Student: The nanobody covers a patch of loops and a neighbouring helix on a protein-tyrosine-phosphatase from Burkholderiaceae.

The target is: MMKRILVVCTGNVCRSPAAQALLARALPGCTVESAGIAAIGGMAIDPVMNDLLTARGFDWATHRARRTDDGICRWADLIFVMETMHRHVIERTYPTARGRVYRLAERYQTDVPDPYRRSRHVYEYAMRLIEHGVADWSARIATFEQNRPRRPGAGADMPDHLQ

The starting binder is: EVQLLESGGGEVQPGGSLRLSCAASGFTGETYGDSWYRQAPGKQREWVSTIFRDGYTYYAESVKGRFTISRDNAKNTLYLQMSSLRAEDTAVYYCAKHVLEWDSPIPYYQLIDYWGQGTLVTVKP

This is the structural model for those sequences.
């Protein structure tokens, strides 16, 4: 059972806190954490991103940025990233994460762009991609757990047969 | 030798002001940001403010509008101007420098945080 999900972006103040909030709501049986590959520990969520989350019924004001490390990567059954570059950094730096790292917007074959210090429109676009990626992955995870009598192998893989 | 030295702490009445300084020396890596943190007795260290290399600033909600972070690159010194001080601001204040070091043989950055010794700020009840 896939219970522990880590979501990663660069700074852990925009994209990954938003994805964490949405995944946690979509998958109440999972523990969802977030981190950043270049996070400055303790930073609060970006104000524009917090506004967008508040509009969606979340209270994320207590979020504090954390840097990725080997411990949090080993804790996760699944790791979602915003960009292909994030996957390369995690897999190179934390080899035990190999095979468990997926791009959040992979169904749309795109990175989730970094909205940091950009216009509100860029934040809204990034949020829409995050919403779509969360909906896709959460449906796959939920369907897999309902319809599969056998568990996957040791890796945290999303089986194709959940179609 | 990498050194961060904070100064400017002391006792102040509620509503008062203080300016903290952090002098930096001995750095060889690329700094991407400088921060202030604080630690009250028996509490975990908490983030207060960050100034990035390009000058952009961020503040914790508890200090926004009262504290101003700034940097003098010529003097290699980070500042925290504190005003409208409250009893809950009593803490040891630490500066931190966030440094990127090149991690050979792949173009990944290794991130290292350097910390000062701290300077005590006491706001009388």
């Amino acid at each position: 059972m896939m219970k522990r999900i880590l979501v990663v972006c660069t700074g852990n103040v925009c994209r990954s806190p938003a994805a964490q909030a949405l995944l946690a709501r979509a998958l109440p049986g999972c523990t969802v954490e977030s981190a950043g590959i270049a996070a400055i520990g303790g930073m609060a969520i970006d104000p524009v991103m917090n506004d967008l989350l508040t509009a969606r019924g979340f209270d994320w004001a207590t979020h504090r940025a954390r840097r990725t490390d080997d411990g949090i990567c080993r804790w996760a059954d699944l790791i979602f990233v915003m960009e292909t570059m994030h996957r390369h950094v995690i897999e190179r730096t934390y080899p035990t994460a190999r095979g468990r790292v997926y791009r959040l917007a992979e169904r749309y074959q795109t990175d989730v762009p970094d909205p940091y210090r950009r216009s509100r429109h860029v934040y809204e676009y990034a949020m829409r991609l995050i919403e779509h990626g969360v909906a896709d992955w959460s449906a796959r995870i939920a369907t897999f757990e309902q319809n599969r009598p056998r568990r996957p192998g040791a890796g945290a893989d999303m089986p194709d047969h959940l179609q | 030798e990498v050194q961060l030295l904070e100064s400017g702490g002391g006792e102040v009445q509620p509503g008062g002001s203080l300016r903290l300084s952090c002098a930096a020396s001995g750095f060889t890596g690329e700094t991407y940001g400088d921060s202030w943190y604080r630690q009250a007795p028996g509490k975990q260290r908490e983030w207060v403010s960050t100034i990035f290399r390009d000058g952009y600033t961020y503040y914790a909600e508890s200090v926004k509008g009262r504290f101003t972070i700034s940097r003098d690159n010529a003097k290699n010194t980070l500042y925290l101007q504190m005003s409208s001080l409250r009893a809950e601001d009593t803490a040891v204040y630490y500066c931190a420098k966030h440094v990127l070091e090149w991690d050979s043989p792949i173009p990944y950055y290794q991130l290292i945080d350097y910390w000062g010794q701290g300077t005590l700020v006491t706001v009388k009840p």

How do they meet?

Tutor: Every structure and outcome here comes from computation, and none from a binding measurement. Numbering runs sequentially along each chain, not by an antibody scheme. The binder's Y32, W47, F52, Y58 and H98 gather around target I40 and M43, while its I106 and Y108 lie against target R92 in the helix. Binder D54 and D113 form salt bridges with target R117 and R67, respectively.

Student: What does D54Y+D113L do in the first round?

Tutor: Predicted affinity is far lower. Both substitutions remove a carboxylate paired with a target arginine, and the binder can no longer be placed reliably. Lost charge pairing is a plausible cause, but the two effects cannot be separated.

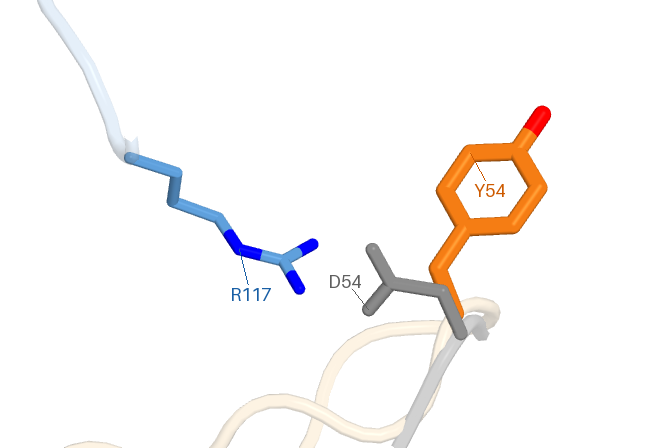
D54Y near target R117, with the old side chain gray, the new one orange and target residues blue. Dashes in these pictures mark polar contacts in a single prediction; the description keeps to bonds found in a majority of the models.

Student: And T50W, in CDR2?

Tutor: Computed binding goes down sharply. Binder T50 only grazes target I40 and M43, and there may be no room for tryptophan. No dependable pose emerges to check that.

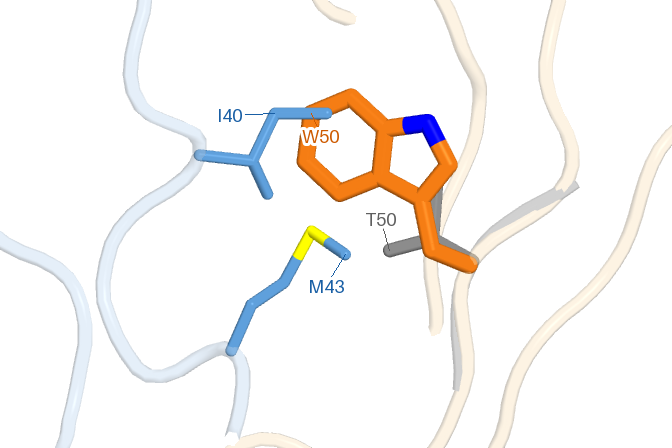
T50W beside target I40 and M43.

Student: How about D54Q+D113Y?

Tutor: The pair is predicted to be very damaging. Neutral side chains cannot keep the salt bridges to target R117 and R67, and their own contacts are uncertain. This round alone cannot say which loss matters.

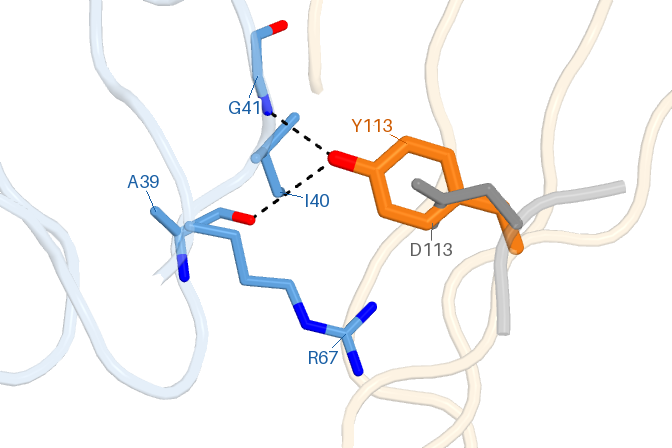
D113Y with target A39, I40, G41 and R67.

Student: What happens with Y58F+D113G?

Tutor: It is far inferior by the score, with no trustworthy pose. Binder Y58 rests on target M43 and Y116, and phenylalanine lacks the hydroxyl that bonds to target D46. Glycine gives up the bridge to target R67 and may loosen CDR3. Either could contribute.

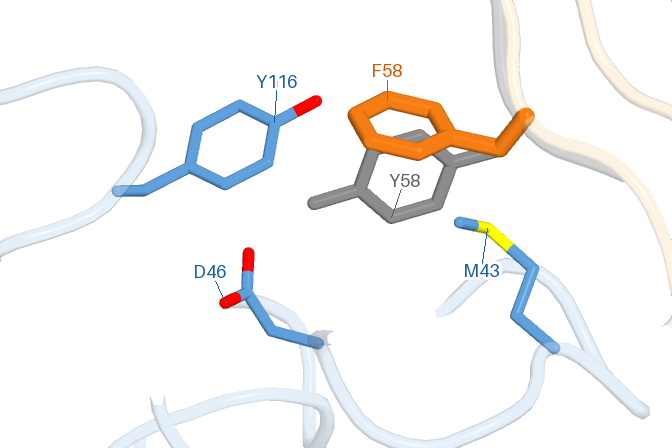
Y58F among target M43, D46 and Y116.

Student: What about L111H, in CDR3?

Tutor: It is predicted to destabilize the complex greatly. The leucine sits against target A38 and R67. Histidine's placement is unresolved, but its flat, polar ring may fit that spot poorly.

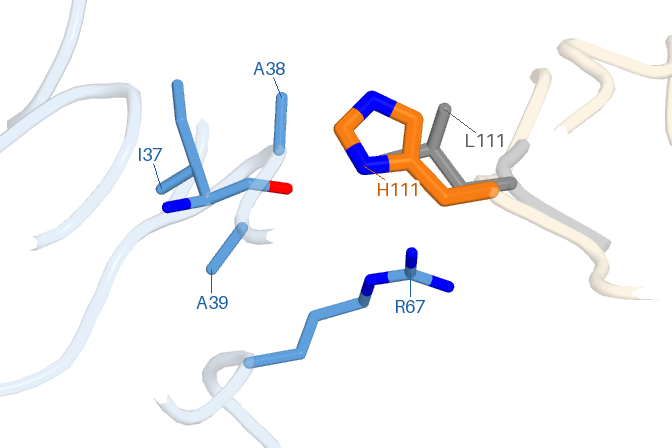
L111H near target A38 and R67.

Student: And L111E at the same position?

Tutor: Predicted affinity is much lower, and the pose is uncertain, although glutamate could in principle pair with target R67. Both results suggest that this spot needs leucine's nonpolar packing.

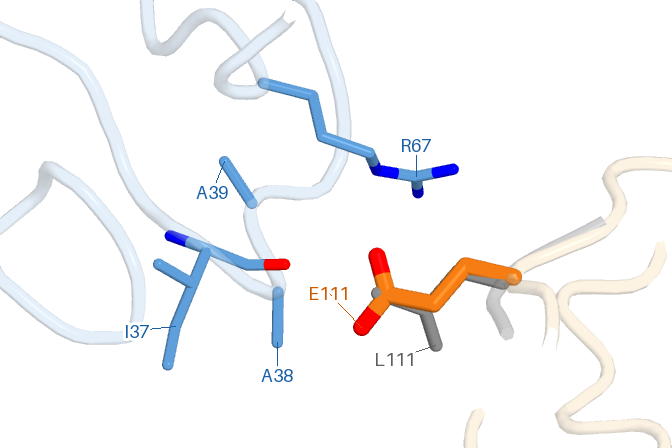
L111E near target A38 and R67.

Student: What comes of P105R+Q110I?

Tutor: Computed binding goes up greatly, so this replaces the start as the running best. Binder P105 only brushes target R92, Q110 has no lasting contact, and neither replacement holds one. Elsewhere, binder I106 gains packing against target T93, and the L111 backbone gains a hydrogen bond to target R67. Hydrogen bonds from binder Y32 to target R67 and binder Y58 to target D46 disappear. CDR3 may be settling differently, but neither substitution can take sole credit.

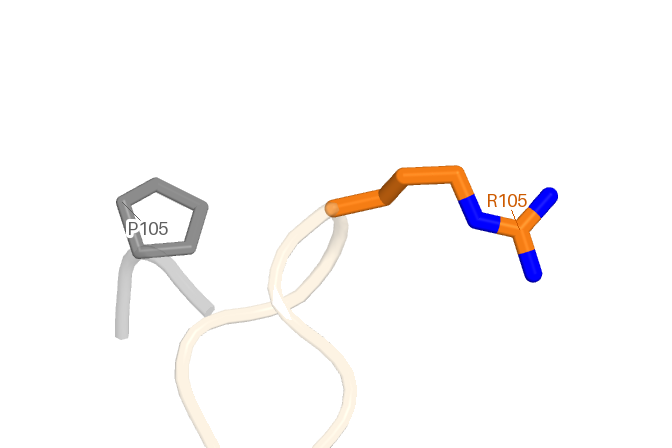
P105R, with no target residue close enough to draw.

Student: On that background, what does S35W+H98L do?

Tutor: It is predicted to be severely damaging, leaving no reliable pose. Binder H98 lies against target I40, which binder S35 just reaches. Tryptophan may crowd the site, or leucine may be a poor stand-in for the ring.

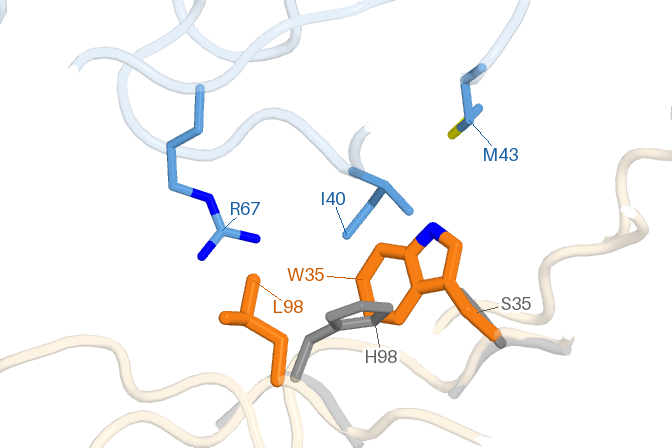
S35W and H98L with target I40, M43 and R67.

Student: And F52W+D113Y?

Tutor: Predicted affinity is far lower. A larger ring replaces binder F52 over target I40 and M43, the bridge to target R67 is removed, and the new contacts cannot be trusted. Every variant lacking binder D113 fares badly, though always with a second substitution.

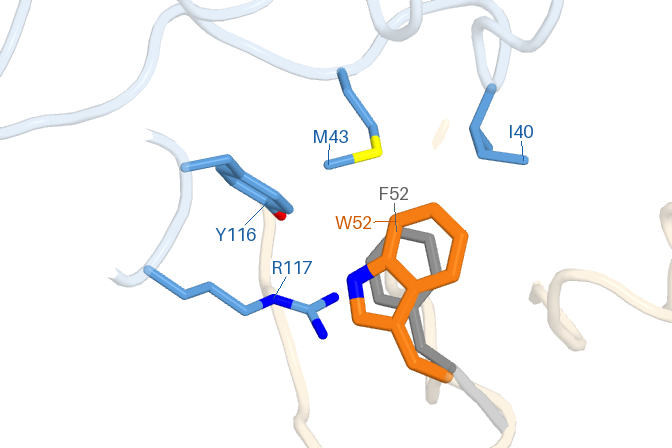
F52W amid target I40, M43, Y116 and R117.

Student: How does Y56I+Y108F fare?

Tutor: It is predicted to be tolerated, with no clear gain, so the running best stays. Binder I56 still leans on target R117, and binder F108 on target V89, although I106 loses its packing against target R92. Neither tyrosine hydroxyl seems essential in this design.

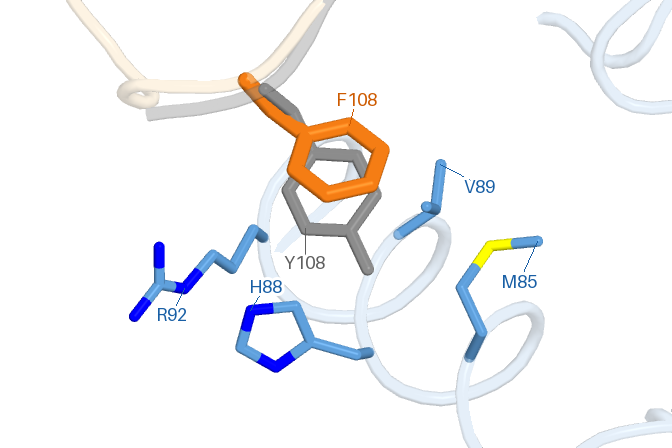
Y108F beside target M85, H88, V89 and R92.

Student: What about F52M+Y108G?

Tutor: Computed binding is about level, and the pair is not kept. Methionine holds target I40 but not M43, and glycine gives up target V89. Packing of binder Y37 on target G41 and binder I106 on target R92 also goes. The contacts do not explain why this costs so little.

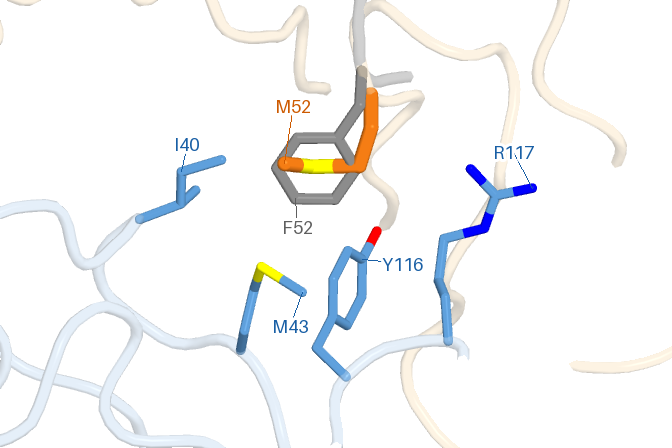
F52M with target I40, M43, Y116 and R117.

Student: What does H98F do?

Tutor: It is predicted to destabilize the complex strongly. Phenylalanine does not keep histidine's contact with target I40, the binder shifts, and its Y37 stops packing against target G41. Histidine's smaller size or its polarity may matter here.

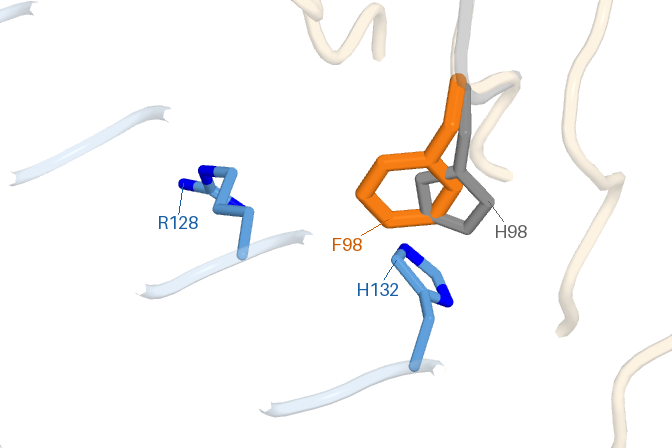
H98F with target R128 and H132.

Student: And D54Q by itself?

Tutor: Predicted affinity is higher, and it joins the running best. The salt bridge to target R117 vanishes and glutamine finds no steady partner, so the contacts do not account for the gain. This points to D113Y as the likelier culprit in D54Q+D113Y, although the background differs.

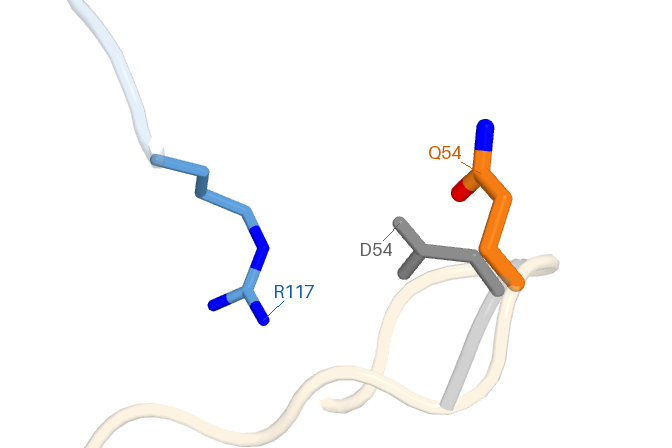
D54Q near target R117.

Student: What happens with F52M+P107G?

Tutor: It is superior by the score, and both substitutions carry forward. Methionine again keeps target I40 and releases M43, while glycine loses proline's glancing contact with target R92. The binder's I106 backbone now hydrogen-bonds to R92, and its Y108 gains packing and a hydrogen bond with target H88. Glycine may let CDR3 settle against the helix, but its effect is not isolated.

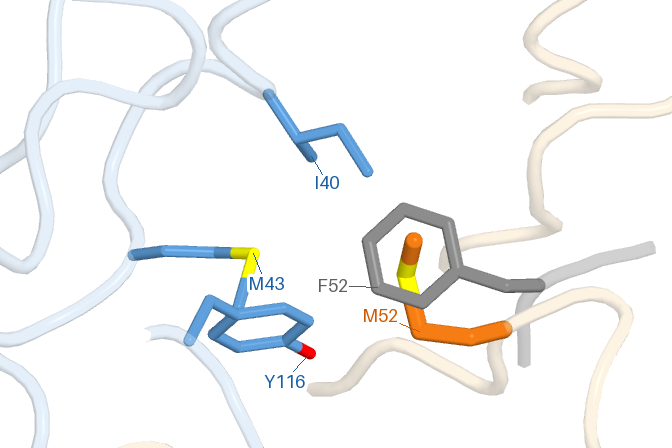
F52M beside target I40, M43 and Y116.

Student: And Y56W+H98M?

Tutor: Computed binding goes down steeply. Binder Y56 rests against target R117 and binder H98 against target I40, and their replacements cannot be placed with confidence. Losing histidine is a reasonable suspect given H98F, but tryptophan's bulk may contribute.

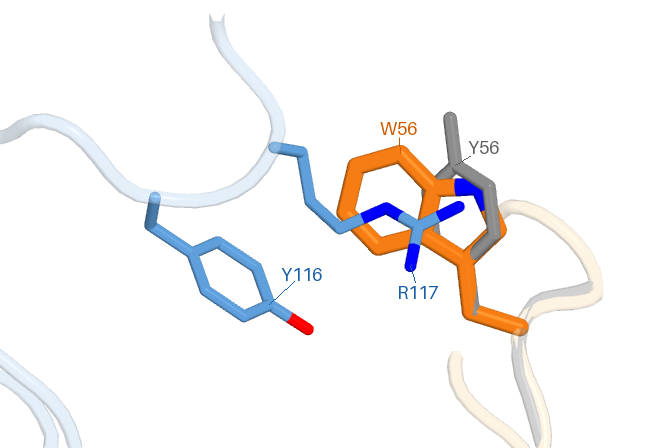
Y56W near target Y116 and R117.

Student: Which design is best overall?

Tutor: The one carrying F52M+D54Q+P105R+P107G+Q110I. Its predicted affinity is far higher than the start's, and its interface is modelled with confidence.

Its sequence is: EVQLLESGGGEVQPGGSLRLSCAASGFTGETYGDSWYRQAPGKQREWVSTIMRQGYTYYAESVKGRFTISRDNAKNTLYLQMSSLRAEDTAVYYCAKHVLEWDSRIGYYILIDYWGQGTLVTVKP

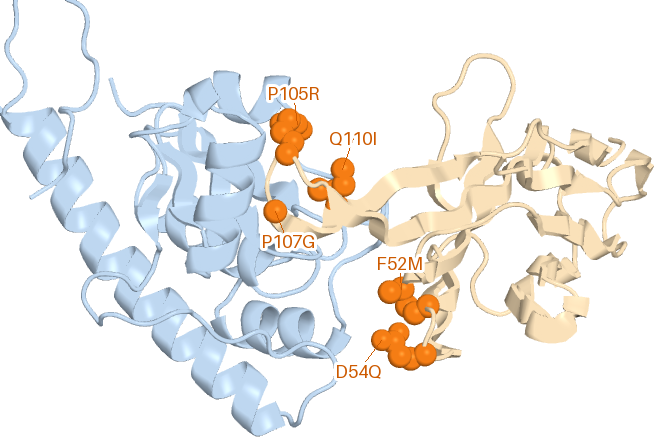
The final complex, with the target pale blue, the binder pale orange and side chains that differ from the start as orange spheres.

Student: So what does this target want from a binder?

Tutor: The predictions favor a largely aromatic and nonpolar cradle for the target loop from I40 to M43, built from binder Y32, Y37, W47, T50, M52, Y58 and H98. Within it, they prefer a small residue at 50 and histidine at 98, while 52 accepts phenylalanine or methionine. At target R67, they favor nonpolar L111 on the binder and probably acidic D113. At target R117, packing from binder position 56 appears sufficient without an acid at 54.

Binder I106 and Y108 cover the target helix around H88 and R92. Position 108 tolerates change, and nearby CDR3 residues can matter even without steady contacts. The predictions argue against tryptophan at binder position 50, phenylalanine at 98, polar or charged residues at 111 and, less directly, any loss of D113.